Biochemist: The site on our target, protein rep from Acinetobacter soli, mixes greasy side chains with charged ones across strands and helices. How can an 81-residue minibinder bury the former without leaving the latter unpaired?

Target: ERFPTHRWVFLTLTVKNPPVTELRDTLKHMNDSWKRLIETKRFKSGVAGFIRKTEVTRGNDGDMMAHPHFHALLLVKPSYFKGQGYIKQGDWVEMWSKALRA

Starting binder: EKYSASLKLSDDGLYVKFKYDSDEGTMEMEFFFNKEALELIGGKSKSFIEFLIELVEYGKKNPDAFSIFFKILIIFLKLLQ

Structure prediction before any mutation:
Amino acid sequence: ERFPTHRWVFLTLTVKNPPVTELRDTLKHMNDSWKRLIETKRFKSGVAGFIRKTEVTRGNDGDMMAHPHFHALLLVKPSYFKGQGYIKQGDWVEMWSKALRA
Amino acid sequence: EKYSASLKLSDDGLYVKFKYDSDEGTMEMEFFFNKEALELIGGKSKSFIEFLIELVEYGKKNPDAFSIFFKILIIFLKLLQ
Repeated sequence: ERFPTHRWVFLTLTVKNPPVTELRDTLKHMNDSWKRLIETKRFKSGVAGFIRKTEVTRGNDGDMMAHPHFHALLLVKPSYFKGQGYIKQGDWVEMWSKALRA
Repeated sequence: EKYSASLKLSDDGLYVKFKYDSDEGTMEMEFFFNKEALELIGGKSKSFIEFLIELVEYGKKNPDAFSIFFKILIIFLKLLQ
């Protein structure tokens, strides 16, 4: 049985690459920011569930740099695409940026 | 290699977190389903496994969107068996 009325949205959420010595603090900041994002009314109104994976790869901007990121797969409600609940990719980027600054 | 998992059921819904430590590094995976999604799934308690299988099948049909999560979901399904 599928979710015939729900769809999935895929996001990759990143931060500026930190040095590996700051990786733990950066991951904590990203996790705190994610918690702020998922508690927003806009997120809760459009998203019925999610699967999030934390991944860390080697940064490409120098030795001892890391590239931490989230891969998130969102289960979105049917109303998500019909106007009031719709969140565009640029809006997701802005919502993530605001969550990171808070 | 080691798996750890936590599960929290709250007024917001169900949170499930997995952490997998290996020589290749650490992966963390978090699932959340609000009460609406849980009613779709959990009204038939055995259907949670079927839901996860269908999610994997959806990922196979949309490989660019699901390639990373596909492997994690298989690991998750093994943990539930």

Structural biologist: Every structure and binding effect here is computed, not measured. Each mutant is built on the incumbent, the best design so far, and compared with it.

Biochemist: The starting binder has no reliable pose. Will phenylalanine 69 to valine and leucine 77 to phenylalanine, in its third helix, let it engage the target more strongly?

Structural biologist: Yes, far more strongly, by prediction, so this becomes the incumbent. Phe77 rests against target Ile51, Lys53, His71 and Leu73, while Val69 makes no lasting contact. The ring plausibly supplies a hydrophobic anchor, though neither substitution is isolated.

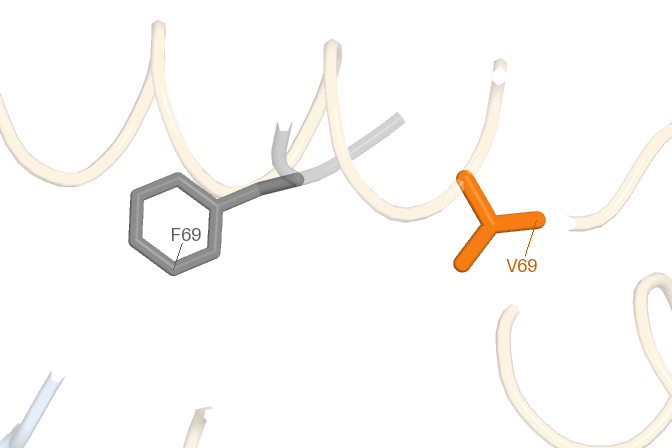
Phenylalanine 69 to valine, with the old binder overlaid on the new pose, old side chain gray, new orange, and no target residue (blue in other close-ups) near enough to draw. These views use one predicted model apiece and draw its polar contacts as dashes; a bond that most other predictions lack is treated as absent in the text.

Biochemist: Binder Phe32, in the third strand, lies against target Gly49 and Phe50, pairing backbones with Phe50; binder Ile74 touches target Lys53. Does phenylalanine 32 to isoleucine with isoleucine 74 to valine gain or lose affinity?

Structural biologist: It loses a great deal of predicted affinity, and no dependable pose remains. Both side chains shrink, perhaps loosening the packing.

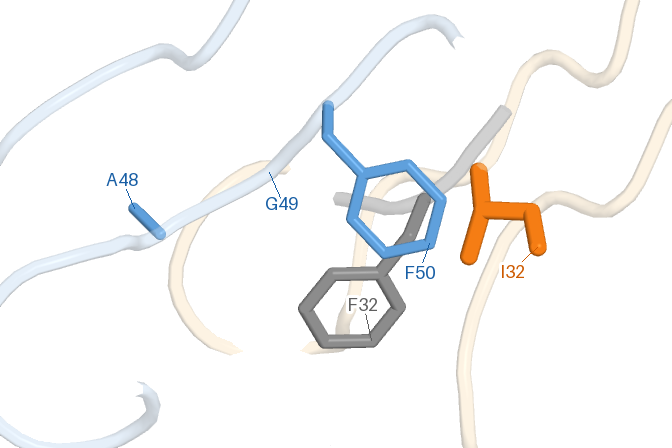
Phenylalanine 32 to isoleucine, with target Ala48, Gly49 and Phe50.

Biochemist: Take tyrosine 15 to leucine, glutamate 24 to aspartate, phenylalanine 32 to leucine and phenylalanine 33 to valine. Besides Phe32's contacts, Tyr15 grazes target Ile38 and Glu39, Glu24 pairs backbones with target Arg24, and Phe33 brushes target Ala48 and Gly49. Is association less stable?

Structural biologist: Yes, much less stable in the model, with no settled pose. Stripping so many rings from the binder's sheet may undermine it.

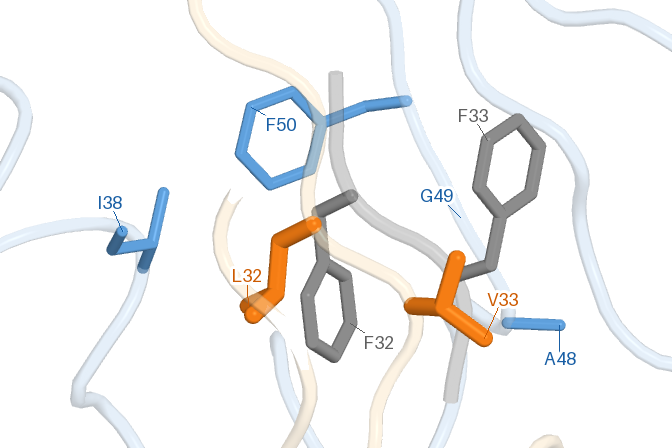
Phenylalanine 32 to leucine and phenylalanine 33 to valine, with target Ile38, Ala48, Gly49 and Phe50.

Biochemist: Binder Gly25 skims target Arg24 and Leu27. Up, down, or flat: binding after glycine 25 to alanine and phenylalanine 33 to leucine?

Structural biologist: Flat, as predicted, so the incumbent stays. The pose shifts and Ala25 meets target Leu23. Leu33 brushes the same residues as Phe33, suggesting that ring is dispensable.

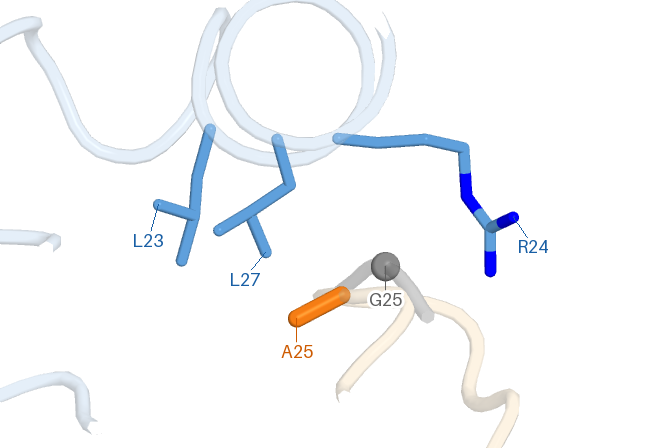
Glycine 25 to alanine, with target Leu23, Arg24 and Leu27.

Biochemist: Binder Glu28, in the third strand, forms a salt bridge with target Arg52 and hydrogen-bonds to target Thr54. Will glutamate 28 to phenylalanine, with phenylalanine 77 to glutamate at the helix contact, strengthen engagement?

Structural biologist: No, it is predicted to be far weaker, without a credible pose. An ion pair is forfeited and a charge replaces a ring facing hydrophobic residues; either could explain it.

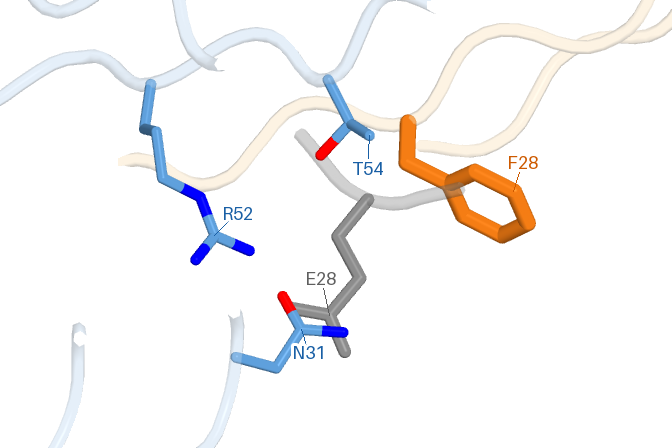
Glutamate 28 to phenylalanine, with target Asn31, Arg52 and Thr54.

Biochemist: Consider aspartate 23 to glycine, glutamate 28 to glutamine, phenylalanine 31 to asparagine and phenylalanine 76 to serine. Asp23 hydrogen-bonds to target Arg24 through the backbone, Phe31 leans on target Ile51, and Phe76 just reaches it. Is affinity gained or lost?

Structural biologist: Predicted affinity falls sharply, and the pose is unresolved. Glutamine keeps glutamate's shape without its charge, but the lost rings could matter as much.

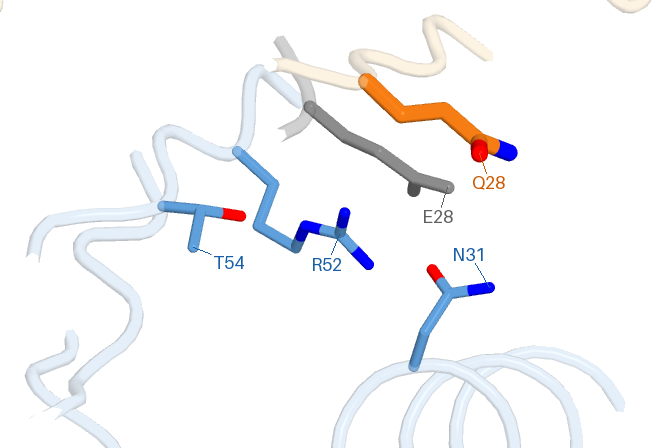
Glutamate 28 to glutamine, with target Asn31, Arg52 and Thr54.

Biochemist: Binder Ala37, in the first helix, touches target Ala48. Does alanine 37 to leucine, with glycine 25 to alanine, destabilize association?

Structural biologist: Yes, computed association is less stable. Leu37 reaches target Leu75, the pose shifts, and Ala25 and the neighboring Glu24 backbone lose their hold. Since Ala25 is tolerated in another mutant, leucine's bulk is the likelier cause.

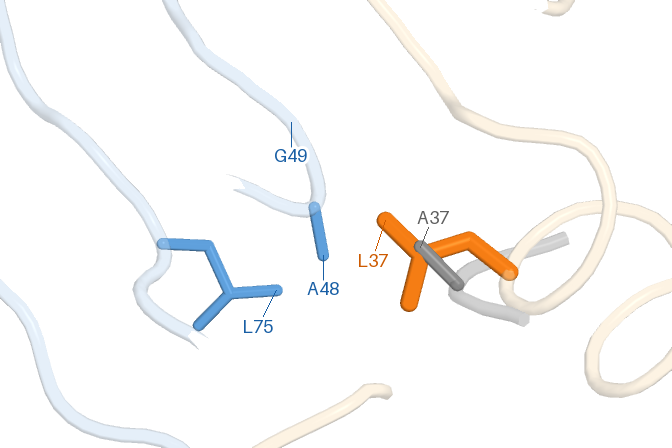
Alanine 37 to leucine, with target Ala48, Gly49 and Leu75.

Biochemist: Binder Met29 sits against target Lys53, and binder Ile41 against target Phe3. Up, down, or flat after methionine 29 to isoleucine and isoleucine 41 to leucine?

Structural biologist: Flat, the prediction says. Both keep their partners, so similar hydrophobic side chains seem interchangeable here.

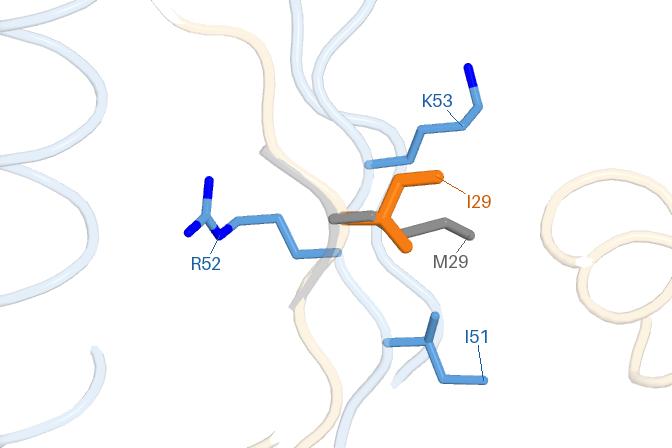
Methionine 29 to isoleucine, with target Ile51, Arg52 and Lys53.

Biochemist: Binder Ser22 has a backbone hydrogen bond to target Arg24; binder Leu40 touches target Phe3 and His6. Will serine 22 to alanine and leucine 40 to alanine tighten engagement?

Structural biologist: No, modelled strength is about the same. Ala22 keeps the bond, which needs no hydroxyl. Ala40 loses its contacts, which appear peripheral.

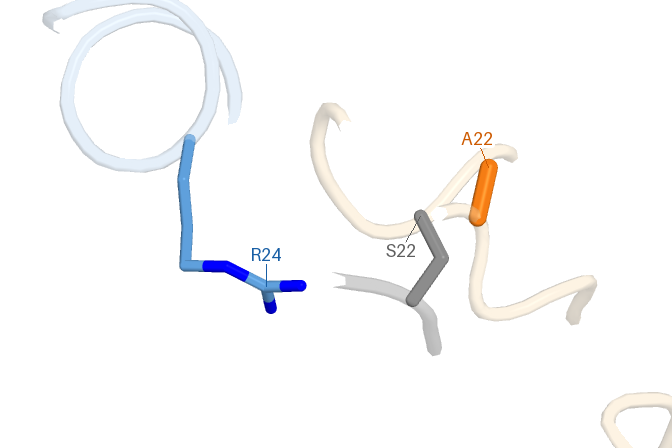
Serine 22 to alanine, with target Arg24.

Biochemist: Tell me whether glutamate 28 to alanine with phenylalanine 31 to tryptophan, facing target Arg52 and Ile51 respectively, gains or loses affinity.

Structural biologist: It loses heavily in the prediction, leaving no trustworthy pose. Alanine cannot form the salt bridge, and the larger ring may fit poorly.

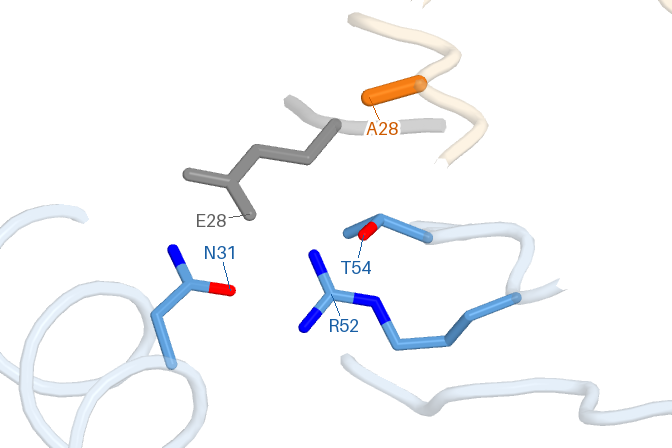
Glutamate 28 to alanine, with target Asn31, Arg52 and Thr54.

Biochemist: Do glutamate 28 to tyrosine and phenylalanine 32 to histidine, facing target Arg52 and Phe50 respectively, make association less stable?

Structural biologist: Yes, far less stable as computed, and the pose is again uncertain. Every Glu28 replacement fares badly, which suggests its charge matters, although each comes with other substitutions.

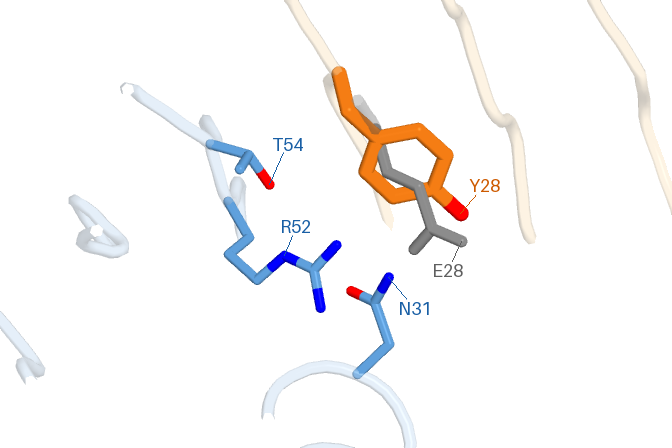
Glutamate 28 to tyrosine, with target Asn31, Arg52 and Thr54.

Biochemist: Binder Asp12 pairs with target Lys44 but lies near target Glu39. Binder Glu30 touches target Phe50, hydrogen-bonds to Trp34, and holds Arg52 by backbone and salt bridge. Up, down, or flat after aspartate 12 to serine, glutamate 30 to serine, phenylalanine 32 to glycine and phenylalanine 33 to leucine?

Structural biologist: Flat, in the model. Ser12 disengages, Ser30 hydrogen-bonds to target Arg52, and the backbone pairing at binder positions 30 and 32 survives. As the pose shifts, binder Tyr15 meets target Phe50, perhaps compensating for the missing ring.

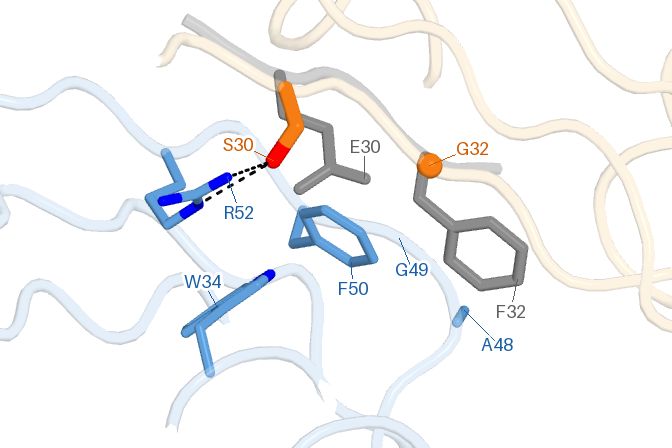
Glutamate 30 to serine and phenylalanine 32 to glycine, with target Trp34, Phe50 and Arg52.

Biochemist: Binder Asn34, in a loop, touches and pairs backbones with target Ala48; binder Lys78 has no regular partner. Will asparagine 34 to aspartate and lysine 78 to methionine strengthen engagement?

Structural biologist: Yes, predicted binding is stronger, and this is the new incumbent. Asp34 keeps its contacts and adds a salt bridge to target Lys77, while Met78 settles against target Trp8. Either match, charged or hydrophobic, could be responsible.

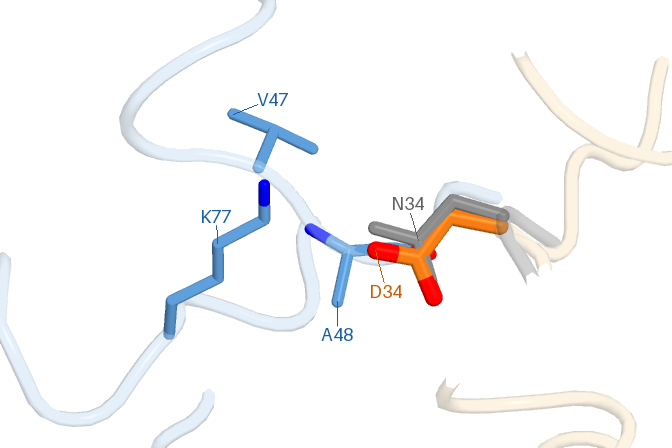
Asparagine 34 to aspartate, with target Val47, Ala48 and Lys77.

Biochemist: Binder Asp23 now only grazes target Arg24, and binder Phe31 still meets target Ile51. Does aspartate 23 to glutamate with phenylalanine 31 to tryptophan gain or lose affinity?

Structural biologist: It loses much of its predicted affinity. Both keep their partners, so contacts don't explain it. Trp31 features in another poor mutant, making its size a suspect.

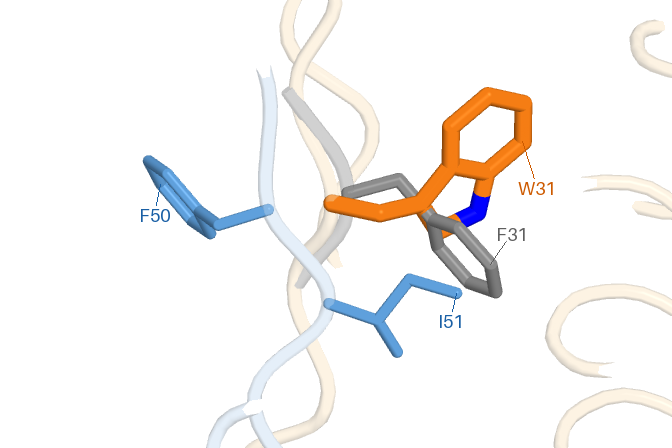
Phenylalanine 31 to tryptophan, with target Phe50 and Ile51.

Biochemist: Take lysine 8 to isoleucine, threonine 26 to isoleucine, phenylalanine 32 to glycine and phenylalanine 51 to glutamine. Binder Lys8 and Phe51 have no stable target contact, Thr26 skims target Arg24, Leu27 and Asn31, and Phe32 covers target Ala48 through Phe50. Is association destabilized?

Structural biologist: Yes, greatly, by prediction. Ile26 meets target Leu27 and Gly32 keeps its backbone bond, but binder Asp12 and Glu24 lose their links. Gly32 is tolerated elsewhere, so polar Gln51 may be disturbing the binder's own fold.

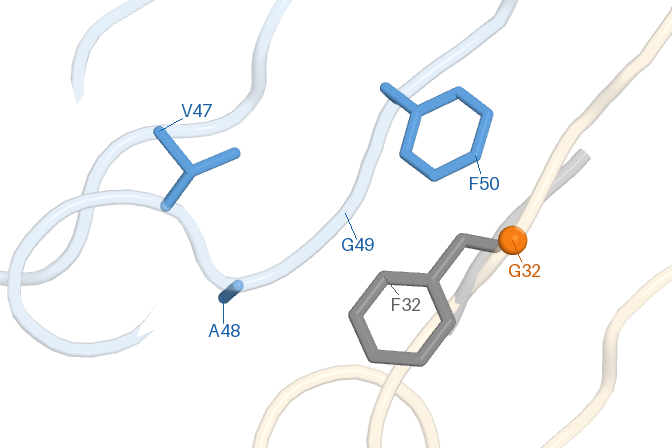
Phenylalanine 32 to glycine, with target Val47, Ala48, Gly49 and Phe50.

Biochemist: Binder Phe77 now nestles among target Trp8, Gly49, Phe50, Ile51, Leu73 and Leu75; binder Leu80 also touches Leu75. Up, down, or flat after phenylalanine 77 to tyrosine and leucine 80 to lysine?

Structural biologist: Down, steeply, in the prediction, with no convincing pose. Burying a hydroxyl or a charge on this greasy patch probably costs too much lost hydration.

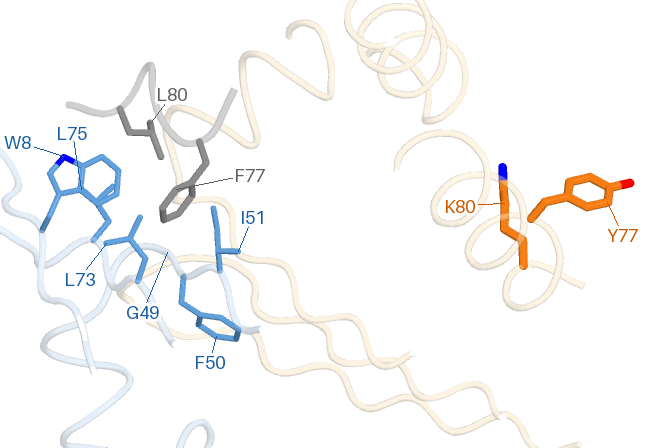
Phenylalanine 77 to tyrosine and leucine 80 to lysine, overlaid on the earlier pose, with target Trp8, Ile51, Leu73 and Leu75.

Biochemist: Binder Ser22 bonds to target Arg24, and binder Gln81 lies on target Trp8. Will serine 22 to tyrosine and glutamine 81 to tyrosine strengthen engagement?

Structural biologist: No, it is modelled as much weaker. Tyr22 loses the backbone bond and only grazes target Arg24 and Val56, while Tyr81 hardly reaches Trp8. Binder Phe77 also loses some packing, so the added bulk may unseat the binder.

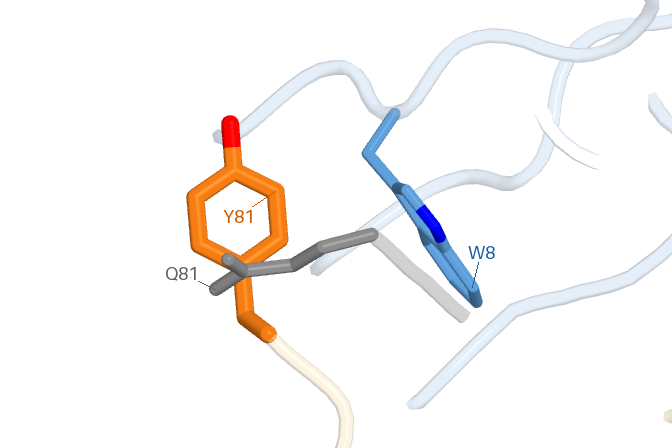
Glutamine 81 to tyrosine, with the old binder overlaid on the new pose, beside target Trp8.

Biochemist: Consider phenylalanine 32 to glycine and phenylalanine 33 to leucine, both beside target Ala48 and Gly49, plus glutamate 36 to aspartate and glycine 42 to isoleucine, first-helix positions without persistent target contacts. Is affinity gained or lost?

Structural biologist: It gains predicted affinity and becomes the incumbent. Gly32 keeps only its backbone bond, Leu33 still brushes the target, and Asp36 and Ile42 stay clear. Binder Ala37 picks up target Ala48, and binder Phe70 reaches target Ile51 and Lys53. The helices may sit better, but no single substitution earns the credit.

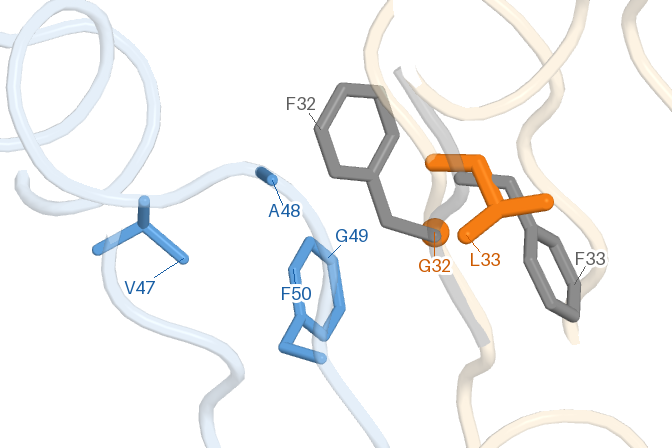
Phenylalanine 32 to glycine and phenylalanine 33 to leucine, with target Ala48, Gly49 and Phe50.

Biochemist: Binder Gly32 pairs with target Phe50, and binder Gln81 touches and hydrogen-bonds to target Trp8. Do glycine 32 to tryptophan and glutamine 81 to phenylalanine make association less stable?

Structural biologist: No, computed stability is about the same, so the incumbent stays. Trp32 spreads over target Lys44 and Val47 through Phe50. Phe81 touches target Trp8 and Leu75 but gives up the hydrogen bond. Other packing is lost too, perhaps cancelling the gains.

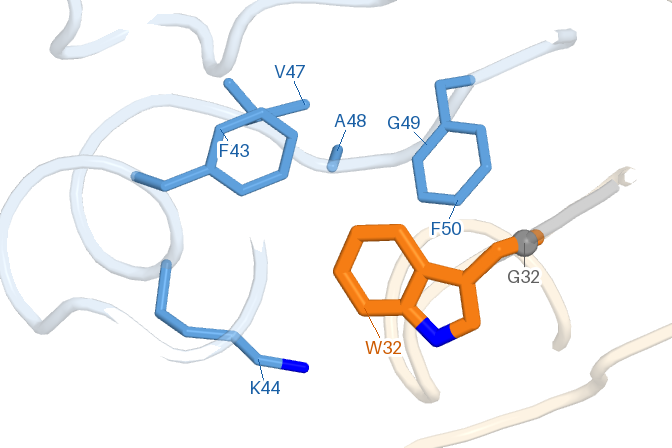
Glycine 32 to tryptophan, with target Lys44, Val47, Ala48, Gly49 and Phe50.

Biochemist: Which design is best overall?

Structural biologist: The incumbent, carrying Gly32, Leu33, Asp34, Asp36, Ile42, Val69, Phe77 and Met78. It is predicted to bind far better than the start, with a confidently modelled interface.

Final binder: EKYSASLKLSDDGLYVKFKYDSDEGTMEMEFGLDKDALELIIGKSKSFIEFLIELVEYGKKNPDAFSIVFKILIIFFMLLQ

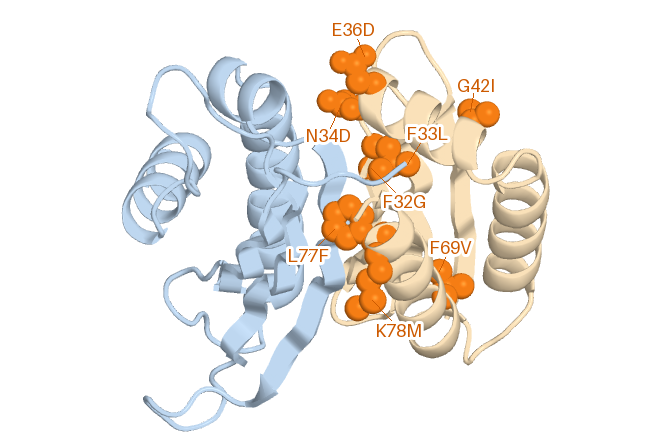
The final complex, target pale blue and binder pale orange, with side chains that differ from the start as orange spheres.

Biochemist: What does this target want from a binder?

Structural biologist: The predictions favor a strand pairing its backbone with target Thr54, Arg52, Phe50 and Ala48 through binder positions 28, 30, 32 and 34. They favor acids facing the target's positive charges: Glu28 at Arg52 and Asp34 at Lys77, while Glu30 seems replaceable by serine. Position 32 can manage with glycine or a large ring, depending on its company.

They also favor hydrophobic cover, with binder Phe31, Phe70 and Ile74 on target Ile51, binder Phe77 in the patch around target Trp8, Ile51, Leu73 and Leu75, and binder Leu80 alongside. On the binder, they argue against polar groups at 77 and 80, removing the charge at 28, tryptophan at 31, and extra bulk at 37 or 22. Since substitutions always arrive together, each of these preferences remains an inference.